The target is the bacterial 50S ribosomal protein L24.

Target sequence: MPPQVAKDVVSYCSSCKRDVLHTIVAMKEDRIVRVLCRSCKKEHAFRHTPEKKSAVRKSPAATTKERKRGEATAEDWRAEMYNSKHLSGKPYALDGLFEAGDKVVHRTFGTGIVKELISSDKMSVLFETGTKVLVRGISRK

Starting binder sequence: MSMKEFLKFAKNASEKEVDKKFDDMYKRAKKEIKEIKKSKDKKDAKRRAKLILKVLAKFLDKASPKYDSKLQKAMNEVVDLMDELD

Structure prediction before any mutation:
């Protein structure tokens, strides 16, 4: 079932600092814009679970040594799967057209959600086992 | 085997045949990437990098799924190299 006003959606709530159930209060062109947190009752913009970005150029020793990254990733992934349960997903292909928010089906990594288009040739995709960088937009000719 | 020979091989090969050649192909591709990084001829380097990408893509199509992680990593490396050559 596609998302609609008054329906439930899992969203990140910055006040609760976790993914919780929200009621959709506003949409624009089939995109969820605003949600009402059913836990803290605050209304705020719809948010996907924030990705924890490490600085690519270096590994700061102090930032995150939390070994729970796997569980947080799986929790984030489950939230995205709940929000996209109405989508069947696109099979991954090197020459495929992908946008952020697309559901991707990969034969090895499973089902994931495109989080970011890094470049014309790369994208980050959140899978249950973690975020992976996949090549995209490669002409097969 | 060269990258060109791996490409020709993979076009008609079964999954089983491709899997048998995977380690050799992967080792050769990594070596070729290193040699391309040393090259001063950008036009030739770009051509060689595109060939590697074609081989990796064909192996991705035909090899068993257990090699997908290695293939994705190698393809990421090749596209980075091609971007640097532009």

Every structure and outcome here is a computed prediction, and none rests on a binding measurement.

## Step 1: positions 53 and 72

The binder changes L to I at position 53 (helix 3) and Q to L at position 72 (helix 4). Predicted binding is much weaker. L53 rests on the target's I138, while Q72 packs against its Y92 and L134 and hydrogen-bonds to Y92 and the V135 backbone. Leucine cannot form those bonds, but the variant has no reliable pose and neither substitution can be singled out. The starting design remains the current lead.

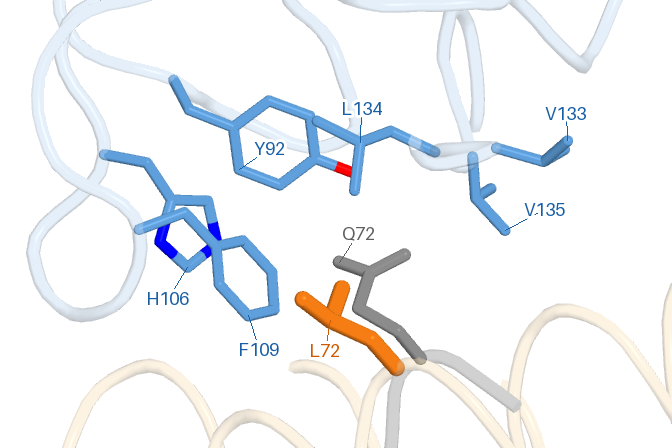
Q to L at position 72 near Y92, L134 and V135, with the old side chain gray, the new one orange and target residues blue. Only one of the repeated predictions is pictured each time, with dashes for its possible hydrogen bonds; only those that persist from model to model count as bonds in the text.

## Step 2: position 57

With A to W at position 57, in helix 3, predicted affinity drops sharply. The alanine only grazes the target's L94 and R140. Tryptophan leaves the model unable to place the binder confidently, perhaps because its rigid rings do not fit. It is discarded.

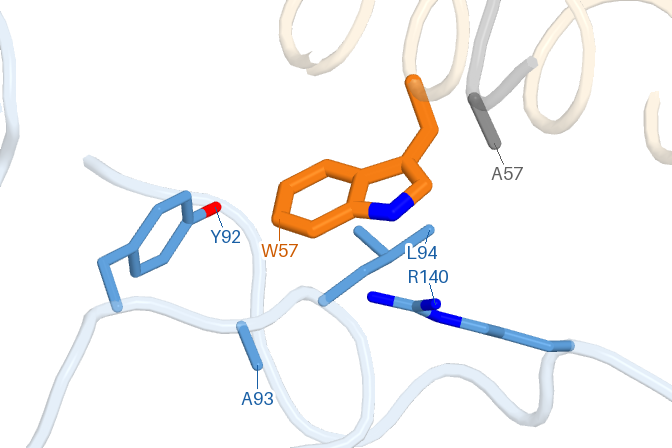
A to W at position 57, near target L94 and R140.

## Step 3: position 72

Q to N at position 72 makes the modelled interaction stronger. The shorter amide gives up glutamine's contacts with the target's Y92, L134 and V135 and hydrogen-bonds to the V133 backbone instead. That exchange does not obviously explain the gain. This variant becomes the current lead.

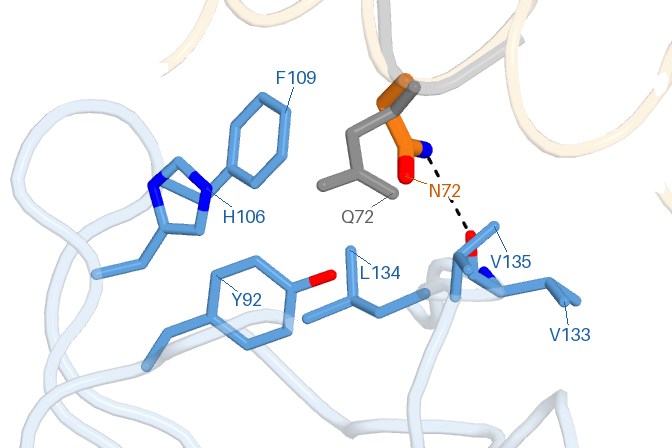
Q to N at position 72, with target Y92, V133, L134 and V135.

## Step 4: positions 60 and 75

L to H at position 60 (helix 3) comes with M to Q at position 75 (helix 4). The design is far less likely to bind, by the model. Both original side chains lie against the target's L94, and M75 also meets V135. More polar replacements may suit this hydrophobic patch poorly, though no dependable pose emerges to show it. Neither is kept.

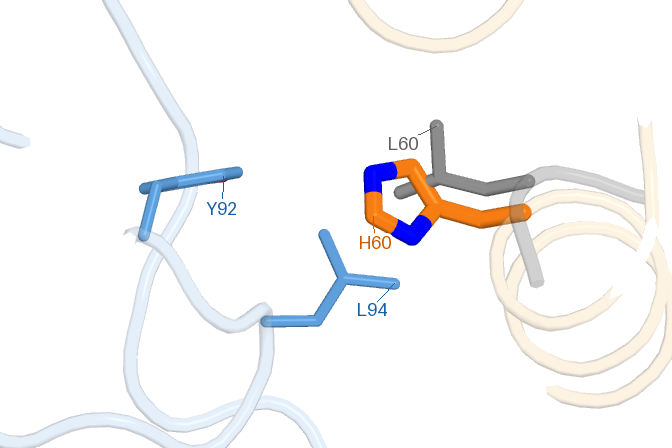
L to H at position 60, beside target Y92 and L94.

## Step 5: position 69

Predicted affinity increases with S to E at position 69, in helix 4. Glutamate keeps serine's packing on the target's F109 and adds a salt bridge to K132, the likely source of the gain. E69 joins the current lead.

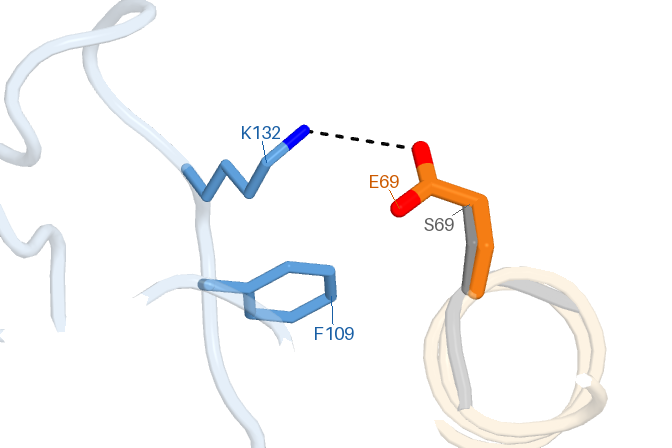
S to E at position 69, with target F109 and K132.

## Step 6: position 76

N to V at position 76, in helix 4, leaves predicted binding about the same. Asparagine touches the target's K122 and hydrogen-bonds to the V133 backbone. Valine packs on V135 instead, and the binder's N72 now meets target L134. The new packing may offset the lost bond. The current lead keeps N76.

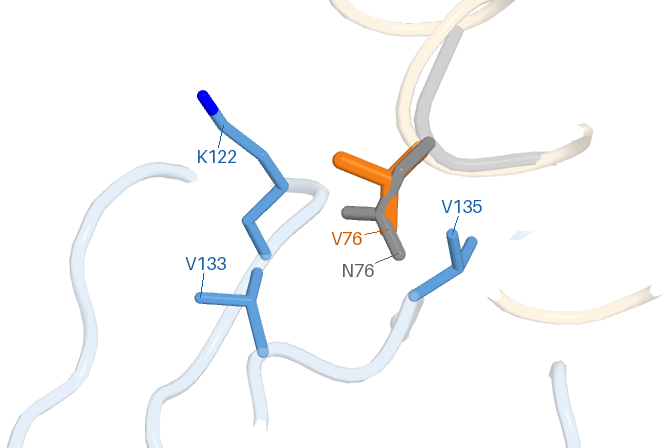
N to V at position 76, with target K122, V133 and V135.

## Step 7: position 63

After A to E at position 63, in the loop between helices 3 and 4, the modelled interaction gets weaker. The backbone hydrogen bond to the target's R107 survives, and glutamate adds a salt bridge to the same arginine, so the contacts do not account for the decline. A63 stays.

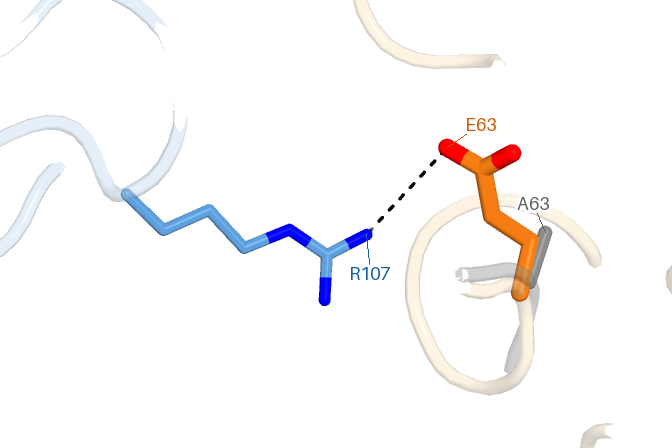
A to E at position 63, next to target R107.

## Step 8: positions 65 and 69

Helix 4 takes P to Y at position 65 and E to D at position 69, and predicted affinity decreases. Tyrosine packs on the target's R107 as proline does, but loses the backbone hydrogen bond to T108. The shorter aspartate still pairs with target K132 but leaves F109. The binder's A63 also loses its bond to R107. Either substitution could be responsible, and both are dropped.

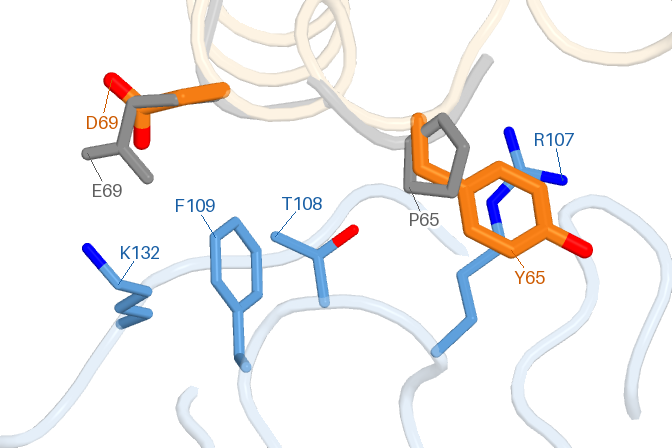
P to Y at position 65 and E to D at position 69, with target R107, T108, F109 and K132.

## Step 9: positions 60 and 72

L to Y at position 60 is paired with N to M at position 72. Predicted binding is stronger. Tyrosine retains leucine's packing on the target's L94 and backbone bond to R107, adds packing on Y92 and R107, and hydrogen-bonds to H106. Methionine trades the bond to the target's V133 backbone for packing on Y92, L134 and V135. Elsewhere, binder N76 gains contact with V133, while binder A63 loses its bond to R107.

Fuller coverage of the hydrophobic surface around Y92 plausibly helps, though the credit cannot be divided. Both substitutions enter the current lead.

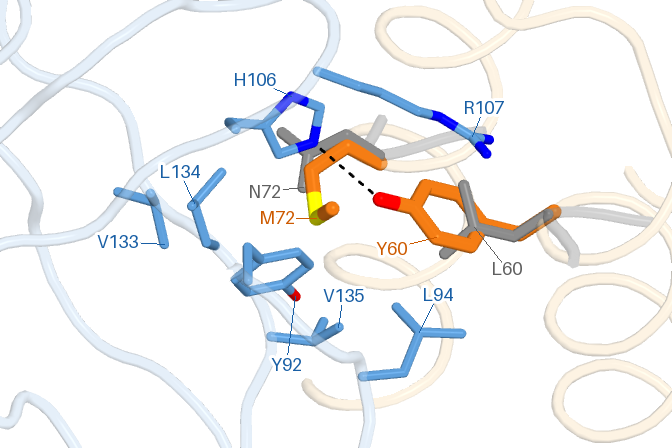
L to Y at position 60 and N to M at position 72, with target Y92, L94, H106 and L134.

## Step 10: positions 54 and 65

With K to L at position 54 (helix 3) and P to W at position 65, the design is more likely to bind, by the model. Lysine only brushes the target's K141, whereas leucine packs on R140 and removes a positive charge near both. Tryptophan keeps the packing on target R107, without proline's backbone bond to T108. Aromatic rings often lie well against arginine, but either change could drive the gain. Both are carried forward.

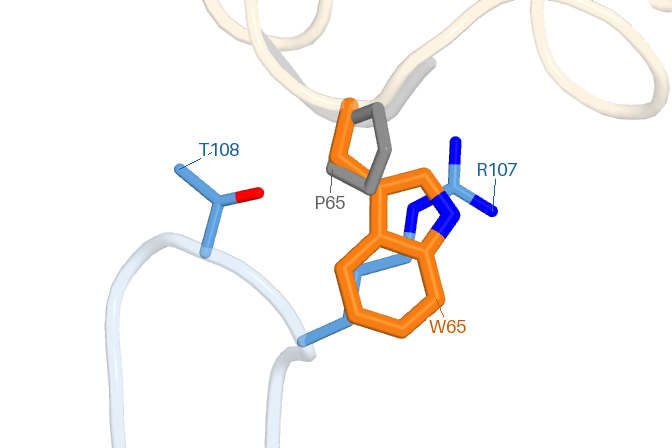
P to W at position 65, with target R107 and T108.

## Step 11: position 61

D to S at position 61, in helix 3, weakens the modelled interaction. Aspartate forms a salt bridge with the target's R140, while the short, neutral serine makes no lasting contact. Binder A57 now packs on R140, apparently too little to replace the charge pair. D61 is retained.

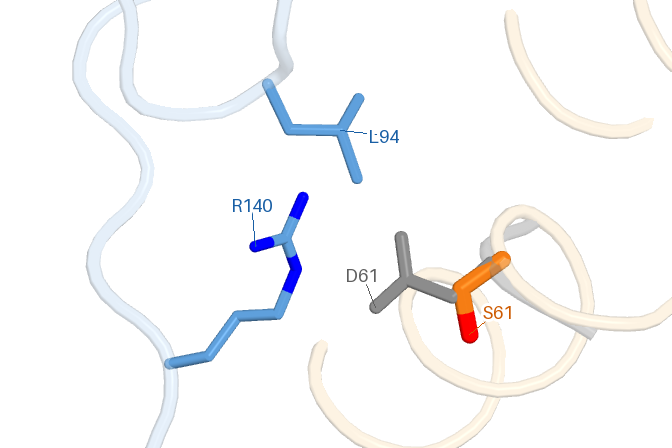
D to S at position 61, near target L94 and R140.

## Step 12: positions 76 and 83

The substitutions are N to Q at position 76 and D to K at position 83, both in helix 4. Predicted affinity decreases steeply. N76 packs on the target's K122 and V133 and bonds to the V133 backbone, while D83 sits near the like-charged D121. Lysine might be expected to relieve that repulsion, but without a trustworthy pose the cause of the loss is unresolved. The current lead is unchanged.

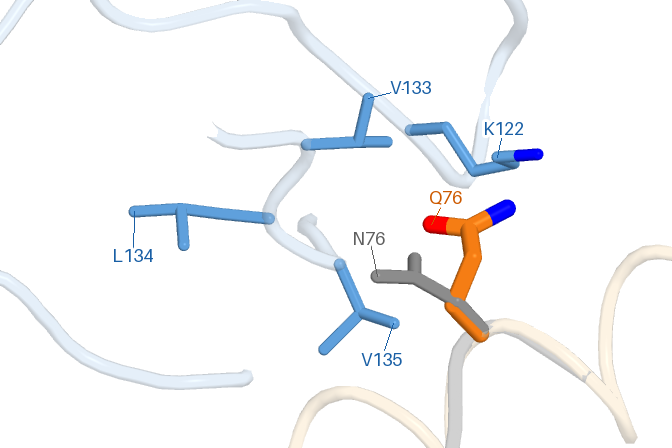
N to Q at position 76, laid onto the earlier design's pose, with target K122 and V133.

## Step 13: positions 57 and 60

A to S at position 57 and Y to N at position 60 together give much weaker predicted binding. Serine, like alanine, hardly engages the target. Asparagine keeps the contact with target L94 and the backbone bond to R107, but loses the ring's other packing and its bond to H106. Binder M72 shifts from the target's Y92 and V135 to F109 and K132, and binder E69 loses its salt bridge. Removing the ring may unseat the interface, although serine's part is not isolated. Both are set aside.

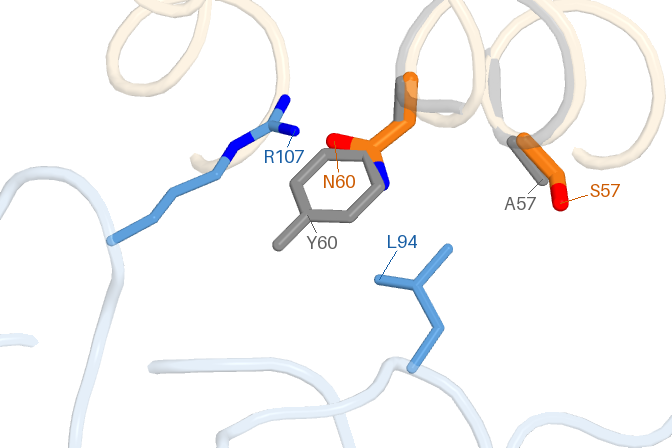
Y to N at position 60 and A to S at position 57, with the old binder laid onto the new pose beside target L94 and R107.

## Step 14: position 60

The modelled interaction gets far weaker with Y to E at position 60. Of tyrosine's contacts, only the backbone bond to the target's R107 remains. Binder M72 again slips from Y92 and V135 toward F109, and binder M75 leaves L94. The binder's K50 bonds to the target's S139 backbone, while its K58 approaches the like-charged R140. This single substitution suggests that a large, mostly hydrophobic side chain here holds the pose together. Y60 stays.

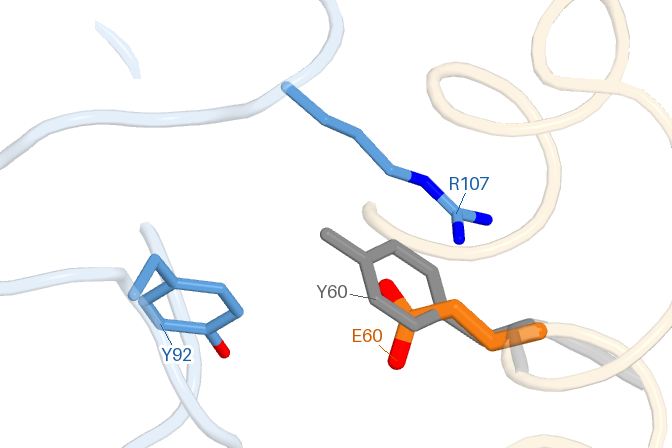
Y to E at position 60, with the old binder laid onto the new pose beside target Y92 and R107.

## Step 15: positions 69 and 72

E to D at position 69 and M to Q at position 72 make the design less likely to bind, by the model. Aspartate preserves the contacts with the target's F109 and K132. Glutamine packs on target Y92, F109 and L134 and hydrogen-bonds to Y92 and the V135 backbone, but lacks methionine's packing on V135. With so much retained or added, the contacts offer no clear explanation. Neither is adopted.

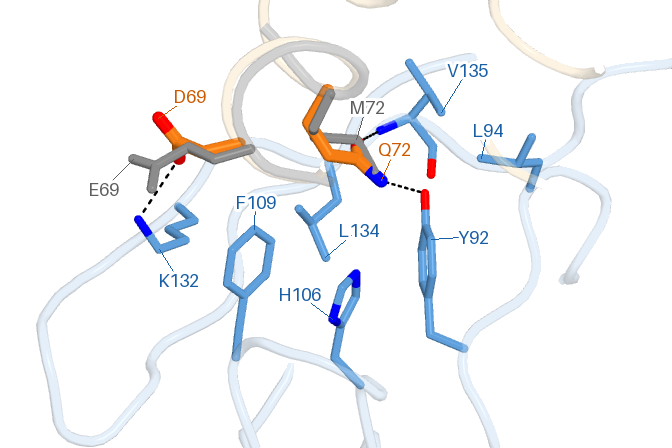
E to D at position 69 and M to Q at position 72, with target Y92, F109, K132 and V135.

## Step 16: positions 57 and 83

Predicted affinity is essentially unchanged by A to Q at position 57 with D to N at position 83. Glutamine reaches beyond alanine to pack on the target's L94 and I138 and bond to the S139 backbone. Asparagine replaces the repulsion from target D121 with a hydrogen bond. Binder L54 loses its packing on R140, however, which may cancel these additions. The current lead stands.

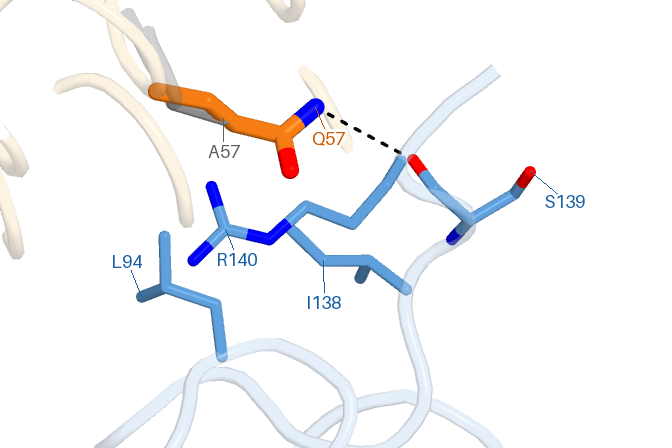
A to Q at position 57, with target L94, I138, S139 and R140.

## What the predictions favor

The best design comes from step 10. It carries L54, Y60, W65, E69 and M72, has a confidently modelled interface, and is predicted to bind much more strongly than the starting design.

Final sequence: MSMKEFLKFAKNASEKEVDKKFDDMYKRAKKEIKEIKKSKDKKDAKRRAKLILLVLAKFYDKASWKYDEKLMKAMNEVVDLMDELD

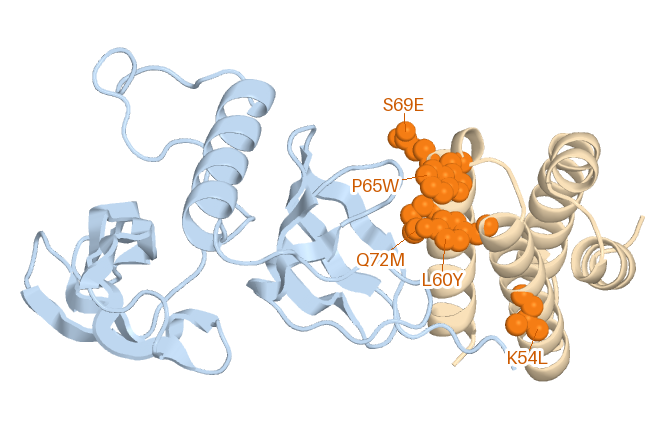
The final complex, with the target pale blue, the binder pale orange and the side chains that differ from the start as orange spheres.

The predictions favor covering the target's Y92, L94, L134 and V135 with large, mostly hydrophobic side chains: tyrosine at binder position 60, which also bonds to H106, and methionines at 72 and 75. Leucines at 53 and 54 and tryptophan at 65 extend the packing to the target's I138, R140 and R107, though their individual contributions are untested.

Acidic residues are favored opposite the target's positive charges, with the clearest support for binder D61 against R140 and E69 against K132. Binder D68 and D80 pair with R107 and K122 but are never varied. Position 76 accepts asparagine or valine.

The model argues against glutamate at 60, and probably other smaller polar residues there, as well as tryptophan at 57 and loss of the charge at 61. It also disfavors glutamate at 63, where an extra salt bridge comes with weaker predicted binding.